The target is Anaphase-promoting complex subunit 10.

Target sequence: MTTPNKTPPGADPKQLERTGTVREIGSQAVWSLSSCKPGFGVDQLRDDNLETYWQSDGSQPHLVNIQFRRKTTVKTLCIYADYKSDESYTPSKISVRVGNNFHNLQEIRQLELVEPSGWIHVPLTDNHKKPTRTFMIQIAVLASHQNGRDTHMRQIKIYTPVEESSIGKFPRCTTIDFMMYRSIR

Starting binder sequence: QSEEEEEEQEEEIRRLAKFFIDFVNFVAQNANSGSLEEQLQQLFRQYLEALREIQEEEEEEEEEEESSSSQ

The two are predicted to dock like this:
């Protein structure tokens, strides 16, 4: 019996950021989880540290909800999952939904992951390859490897395209004050 | 004048509050009791941070108006 084709890893999303064609926008959203083990929650999904992880602690499907305060253009979702590290916690089937709220989510992608080993790039484009405009993204882990009940994810990033305006139109609101609001006293 | 900006900001604040309530209900329905407090504290922190972002955007817009009008 031959081994099934494994899900190949995609490129590190920081390479995309360096091209200047996309911007990570998850910091502008509010995040919630259907469940987590204490200390293994949203902060572990967003800390740029592949050694930390969200661990669910509940029944399937395990949900990550991401809501923006404005209708937002989203192009690519990146998820880090590693079967070698996470074994039965590794997601095997994921549904990605978008919509205005919990009540009108529509699935735009479904993925099956076979022993993934890194970054998974999920396009959030429609049938015409245009980025989706949405208030909410939901990531649902429908199944884990080896019939595991719970799941791990180690990072999630969301990318919006950078608008191609003339260079002289860059917004001045990207001043030091905007960049430093996280650390201002 | 800024009536449209006030209406848009009020709508963002209402939407943010609605999202917060929806998320609190969601967490309450799904979370184990062992992580409920941590998840609610994390959610409240994110809500406060989003409110600060809205306020900072308003302050930056006011500063830009004053600078351009002082010519």
């Amino acid at each position: 019996m031959t081994t099934p084709n494994k899900t190949p890893p995609g490129a590190d999303p920081k390479q995309l950021e360096r091209t200047g064609t996309v911007r990570e926008i998850g910091s502008q959203a509010v995040w919630s989880l259907s469940s987590c083990k204490p200390g293994f929650g949203v902060d572990q999904l967003r800390d740029d540290n592949l050694e930390t992880y969200w661990q669910s602690d509940g029944s399937q499907p395990h949900l990550v909800n991401i809501q923006f305060r404005r209708k937002t253009t989203v192009k690519t979702l990146c998820i880090y999952a590693d079967y070698k590290s996470d074994e039965s916690y590794t997601p095997s089937k994921i549904s990605v939904r978008v919509g205005n709220n919990f009540h009108n989510l529509q699935e735009i992608r479904q993925l099956e992951l076979v022993e993934p080993s890194g970054w998974i790039h999920v396009p959030l484009t429609d049938n015409h390859k245009k980025p989706t405009r949405t208030f909410m993204i939901q990531i649902a882990v429908l199944a884990s490897h080896q019939n595991g009940r719970d799941t791990h994810m180690r990072q999630i990033k969301i990318y919006t395209p950078v608008e191609e305006s003339s260079i002289g139109k860059f917004p001045r609101c990207t001043t030091i004050d905007f960049m430093m609001y996280r650390s201002i006293r | 004048q800024s009536e449209e900006e006030e209406e848009e900001q009020e709508e963002e604040i209402r939407r943010l509050a609605k999202f917060f309530i929806d998320f609190v209900n969601f967490v309450a329905q799904n979370a184990n009791s062992g992580s409920l407090e941590e998840q609610l504290q994390q959610l409240f922190r994110q809500y406060l941070e989003a409110l600060r972002e809205i306020q900072e955007e308003e302050e930056e817009e006011e500063e830009e108006e004053e600078s351009s009008s002082s010519q």

All structures and binding effects described here come from computation, and none has been measured in the laboratory.

The first mutant carries E49R and is predicted to bind more tightly than the starting design. Glu49, in the binder's second helix, has no lasting contact with the target, whereas arginine in its place forms hydrogen bonds to the backbone of target Ser27 and Ala29. Arginine is longer than glutamate and ends in a hydrogen-bond donor, so it can probably reach and satisfy backbone carbonyls that a carboxylate cannot. This mutant becomes the running best.

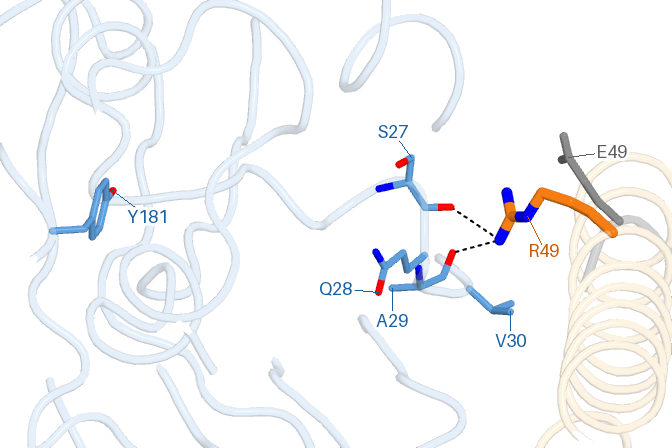
Binder mutation E49R near target Ser27, Gln28, Ala29 and Val30, with the old side chain in gray, the new one in orange and target residues in blue. In every panel, a dashed line is a polar contact in that particular model; the text follows the consensus of the predictions, so the two can differ.

Adding E12F and E38D together is strongly disfavored by the calculation. Glu12, in the binder's first helix, forms salt bridges with target Arg69 and Arg70, while phenylalanine can only lean against Arg69. Glu38, in the second helix, rests on target Pro38 and hydrogen-bonds to the backbone of Gly39, but the shorter aspartate just grazes Pro38. The binder also shifts on the target, with its Phe19 leaving target Phe135 and its Phe23 leaving target Val30 and Trp31. Both mutations remove polar contacts and either could be responsible. Neither is kept.

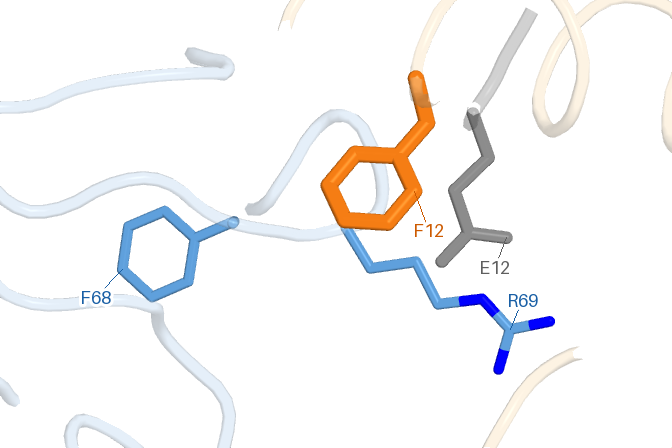
E12F beside target Phe68 and Arg69, with the old binder laid onto the new pose.

F23H, in the first helix, is predicted to be beneficial. Binder Phe23 lies against target Val30, Trp31, Ser32, Asn65, Gln67 and Phe102. Histidine keeps these neighbors except Trp31 and adds a hydrogen bond to Ser32, while binder Phe19 gains contact with target Arg69. This patch mixes hydrophobic groups with a serine and amide side chains, so a compact ring with polar nitrogens plausibly suits it better than a purely nonpolar one. His23 joins Arg49 in the running best.

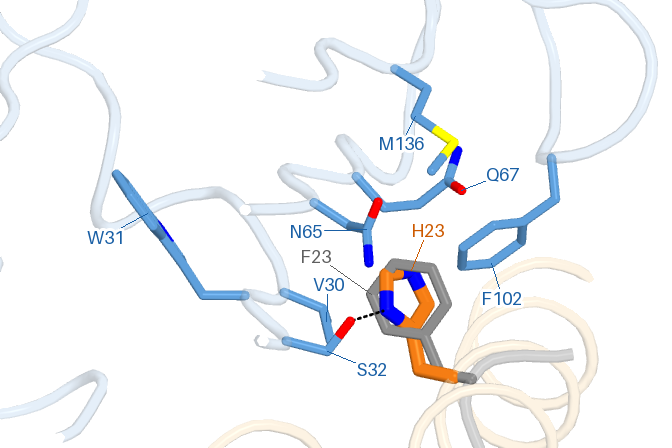
F23H among target Val30, Trp31, Ser32, Asn65, Gln67 and Phe102.

With F26Y and Q46F, the next mutant is much less likely to bind, by the model. Phe26, in the binder's first helix, nestles among target Leu33, Ser34, Leu63, Asn65 and Phe102, and tyrosine retains only Phe102. Gln46, in the second helix, touches target Val30 and Trp31 and hydrogen-bonds to the Trp31 backbone. Phenylalanine there meets Ala29 and Val30 but cannot supply that bond.

The changes spread further. Binder Gln39 and Tyr47 find new contacts, but binder Arg15 loses its hydrogen bond to target Arg69, and binder Asp22 and His23 lose touch with target Phe102 and Val30, respectively. The tyrosine hydroxyl may not fit where Phe26 sits, or the bond from Gln46 may be important; the pair cannot separate these ideas. The running best is unchanged.

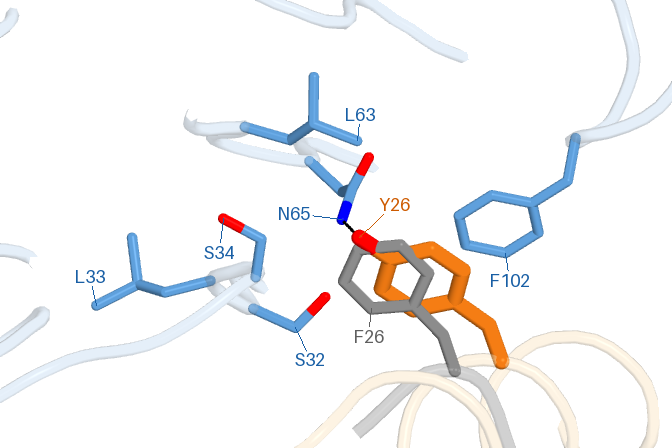
F26Y with target Ser32, Leu33, Ser34, Leu63, Asn65 and Phe102.

The combination of E12Q and N30D is predicted to be deleterious. Glutamine at binder position 12 has nearly the shape of glutamate without the charge, and the salt bridges to target Arg69 and Arg70 give way to a hydrogen bond with Arg69. Asn30, in the first helix, sits against target Ser34, whereas aspartate only skims Ser34, Ser35 and Asp57, the last of which may repel it. Both mutants that remove the charge at position 12 fare worse, which suggests that it matters, though each carries another mutation too. This pair is dropped.

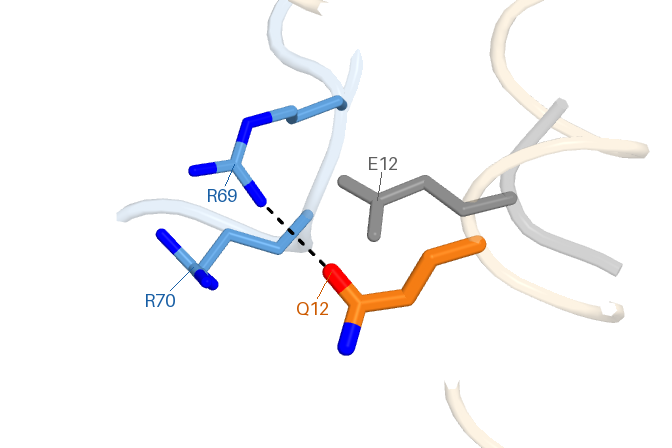
E12Q facing target Arg69 and Arg70.

Q42N, in the second helix, is predicted to be neutral. Binder Gln42 touches target Val42 and hydrogen-bonds to Asp43. The shorter asparagine keeps the hydrogen bond but loses Val42, and binder Gln46 slips away from target Val30. Either amide seems able to serve Asp43, and the lost contacts appear to be worth little. The running best keeps glutamine.

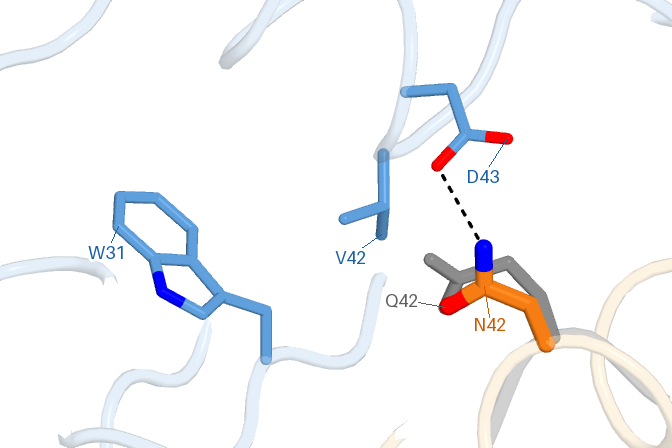
Q42N near target Trp31, Val42 and Asp43.

The calculation neither favors nor disfavors E60R with S67I, both in the second helix. Binder Glu60 forms a salt bridge with target Arg182, which disappears when the charge is reversed. Binder position 67 makes no persistent contact as either serine or isoleucine. The bridge to Arg182 therefore looks dispensable, perhaps because exposed charges are already well satisfied by water. Neither mutation is carried forward.

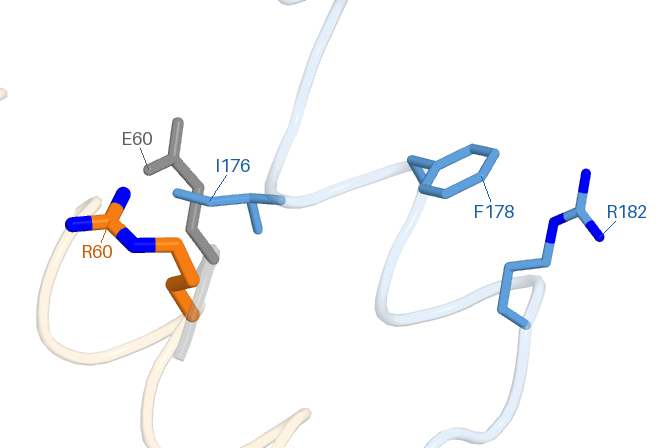
E60R near target Ile176, Phe178 and Arg182.

Q1G, at the binder's amino terminus, leaves predicted binding about the same. Neither glutamine nor glycine engages the target from this loop position. The modelled pose does shift, which the contacts do not explain, and the running best stays as it is.

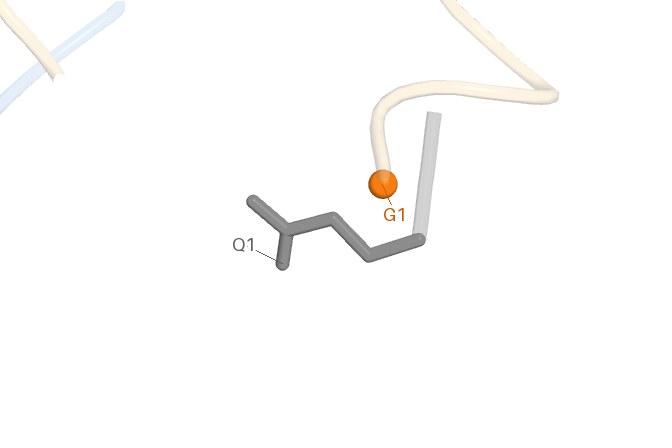
Q1G with the old binder laid onto the new pose and no target residue close enough to be drawn.

A mutant with R15V and E57D is about as likely to bind as the running best, by the model. Arg15, in the binder's first helix, hydrogen-bonds to the backbone of target Arg69 and lies against Phe135, while valine merely brushes Arg69. Glu57, in the second helix, forms salt bridges with target Arg69 and Arg70, and aspartate reaches only Arg69. These losses are tolerated, possibly because position 57 stays acidic and binder Glu12 is still present. The pair is not adopted.

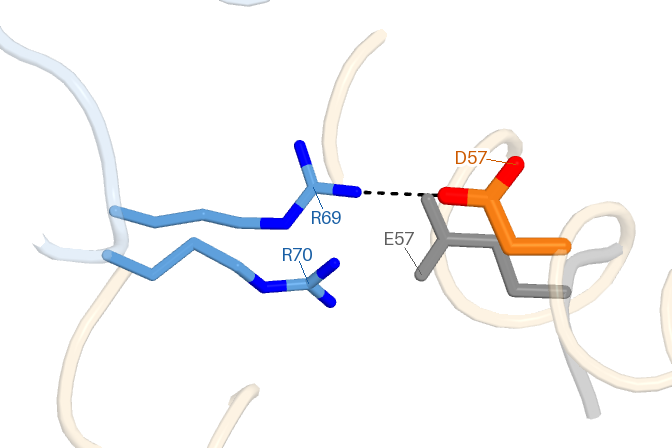
E57D opposite target Arg69 and Arg70.

S35T together with A50L is favored by the calculation. Ser35, in the loop between the binder's helices, touches target Cys36 and Pro38 and hydrogen-bonds to the Cys36 backbone. Threonine gives up that bond but lies along Cys36, Lys37 and Pro38. In the second helix, Ala50 hardly reaches target Arg69, whereas leucine settles against target Gln28. Binder Gln46 loses its contact with target Val30.

Both mutations add nonpolar bulk, so better filling of space between the proteins is a reasonable explanation, although neither can be credited alone. Thr35 and Leu50 enter the running best, alongside His23 and Arg49.

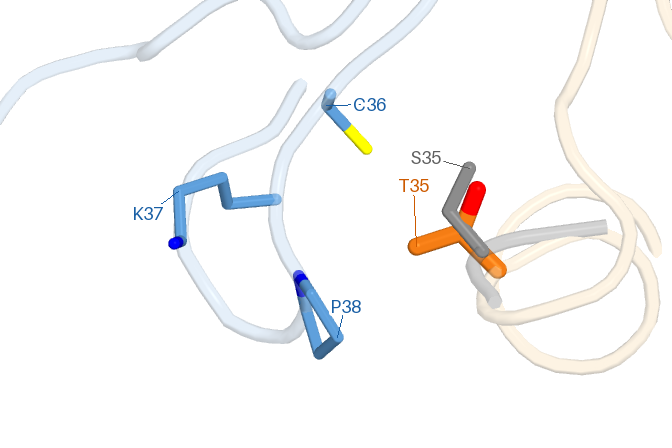
S35T against target Cys36, Lys37 and Pro38.

Pairing F19I with E53I is predicted to be neutral. Phe19, in the binder's first helix, contacts target Gln67 and Phe135. Isoleucine keeps Gln67 and trades Phe135 for Val30 and Arg69. Position 53, in the second helix, stays at the fringe of target Ser27 and Arg69, with isoleucine also skimming Gln28. Binder Arg49 gains contact with target Ser27, and binder Arg15 loses target Phe135. The exchanges seem to balance, and the running best stands.

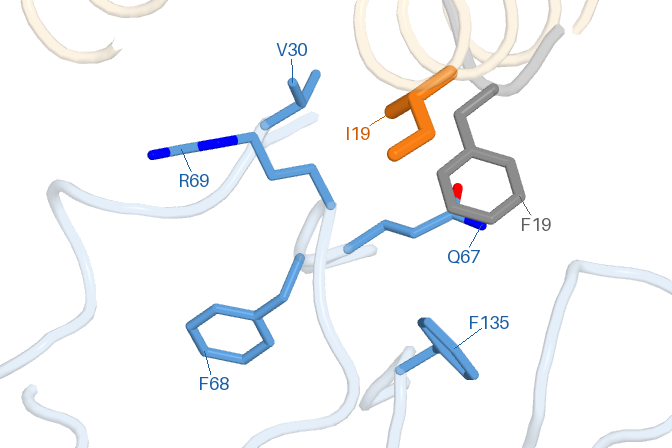
F19I among target Val30, Gln67, Phe68, Arg69 and Phe135.

When F19I is combined with Q42N, predicted binding is again essentially unchanged. Binder Ile19 meets target Val30, Gln67 and Arg69 as before, and binder Asn42 holds the hydrogen bond to target Asp43 while giving up Val42. Binder Arg15 moves from target Phe135 toward Arg69, and binder Glu57 loses its salt bridge to target Arg70. Since Q42N is neutral alone, F19I is probably close to neutral too. Neither is retained.

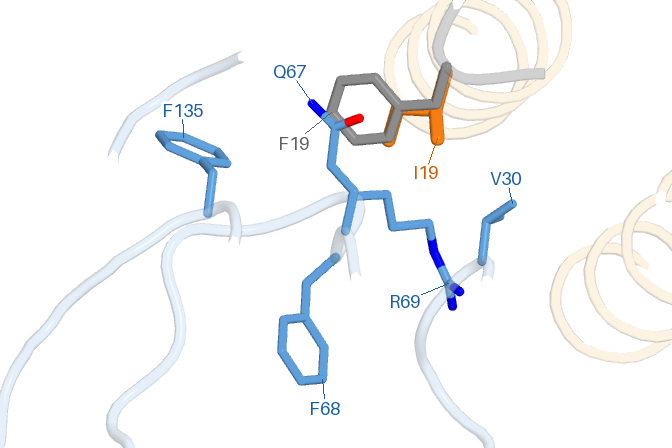
F19I, from the mutant that also carries Q42N, with target Val30, Gln67, Arg69 and Phe135.

E8I, early in the first helix, makes no appreciable difference to the calculation. Neither side chain holds a contact with the target, so the added hydrophobic surface has nothing there to bury itself against. The running best keeps Glu8.

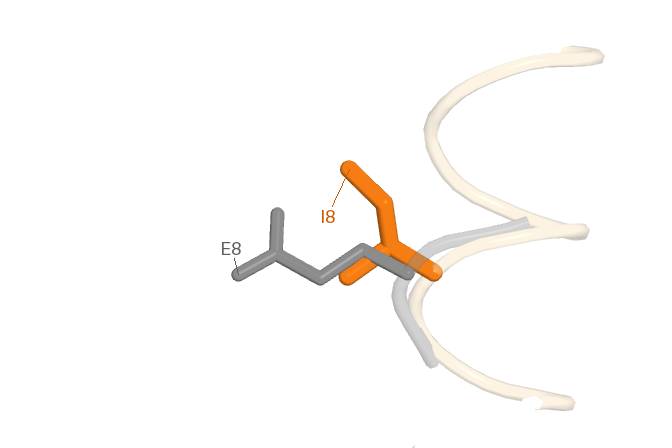
E8I, with no target residue near enough to be drawn.

E8I and F19I together are also predicted to be neutral. Binder Ile8 remains clear of the target, and Ile19 once more exchanges target Phe135 for Val30 and Arg69 while keeping Gln67. Binder Arg15 now leans on target Arg69 but loses its backbone hydrogen bond there and its contact with Phe135, and the salt bridge from binder Glu57 to target Arg70 is lost. Position 19 appears to accept either an aromatic or a branched hydrophobic side chain. The running best is not replaced.

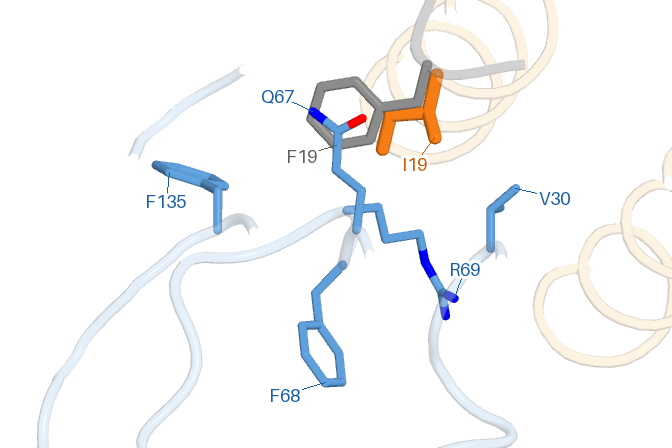
F19I, from the mutant that also carries E8I, with target Val30, Gln67, Arg69 and Phe135.

The H23Y mutant is predicted to bind far more weakly. In the running best, binder His23 hydrogen-bonds to target Ser32 and Gln67 and touches Val30, Asn65 and Phe102. Tyrosine stays in contact with all of these and reaches Trp31, but its hydrogen bonds go to the backbone of Val30 and Asn65 instead. Binder Glu12 and Leu16 gain contact with target Arg69, and binder Gln46 with target Val30, while binder Glu38 loses target Pro38 and binder Leu50 loses target Gln28.

The local contacts alone do not explain so large a penalty. Histidine does best at this position, phenylalanine next, and tyrosine poorly, so the longest side chain may crowd the site and unsettle the second helix. His23 stays.

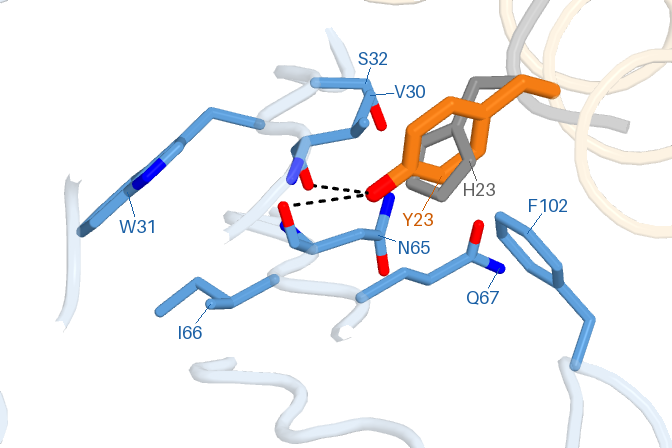
H23Y among target Val30, Trp31, Ser32, Asn65, Gln67 and Phe102.

The best design overall carries F23H, S35T, E49R and A50L. It is strongly favored over the starting design by the calculation, and its interface is predicted with confidence.

Final binder sequence: QSEEEEEEQEEEIRRLAKFFIDHVNFVAQNANSGTLEEQLQQLFRQYLRLLREIQEEEEEEEEEEESSSSQ

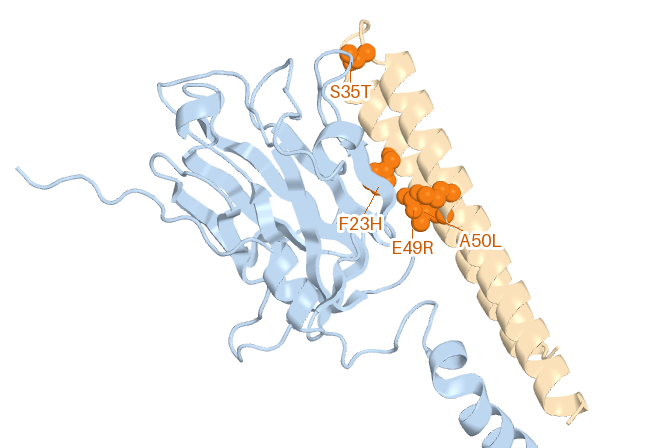
The whole final complex, with the target in pale blue, the binder in pale orange and side chains that differ from the start as orange spheres.

Against this target, the predictions favor a first helix that lays well-fitting rings on the strands around target Ser32 and Asn65. The clearest preferences, each isolated by a single mutation, are a small polar ring at binder position 23, histidine, and a long hydrogen-bond donor in the second helix at position 49, arginine, for the backbone near target Ser27. Modest nonpolar bulk from binder Thr35 and Leu50, against target Cys36 to Pro38 and Gln28, is favored as a pair.

Evidence from paired mutations also supports keeping binder Phe26 near target Leu33 and Leu63, Gln46 at the target Trp31 backbone, Glu12 opposite target Arg69 and Arg70, Asn30 beside target Ser34, and Glu38 at target Pro38 and Gly39. Binder position 19 accepts phenylalanine or isoleucine, position 42 either amide and position 57 either acid, while the changes tried at 1, 8, 15, 53, 60 and 67 matter little. The predictions argue most directly against tyrosine at binder position 23. With less certainty about the individual mutation, they also disfavor removing the charge at 12, tyrosine at 26, aspartate at 30 or 38, and phenylalanine at 46.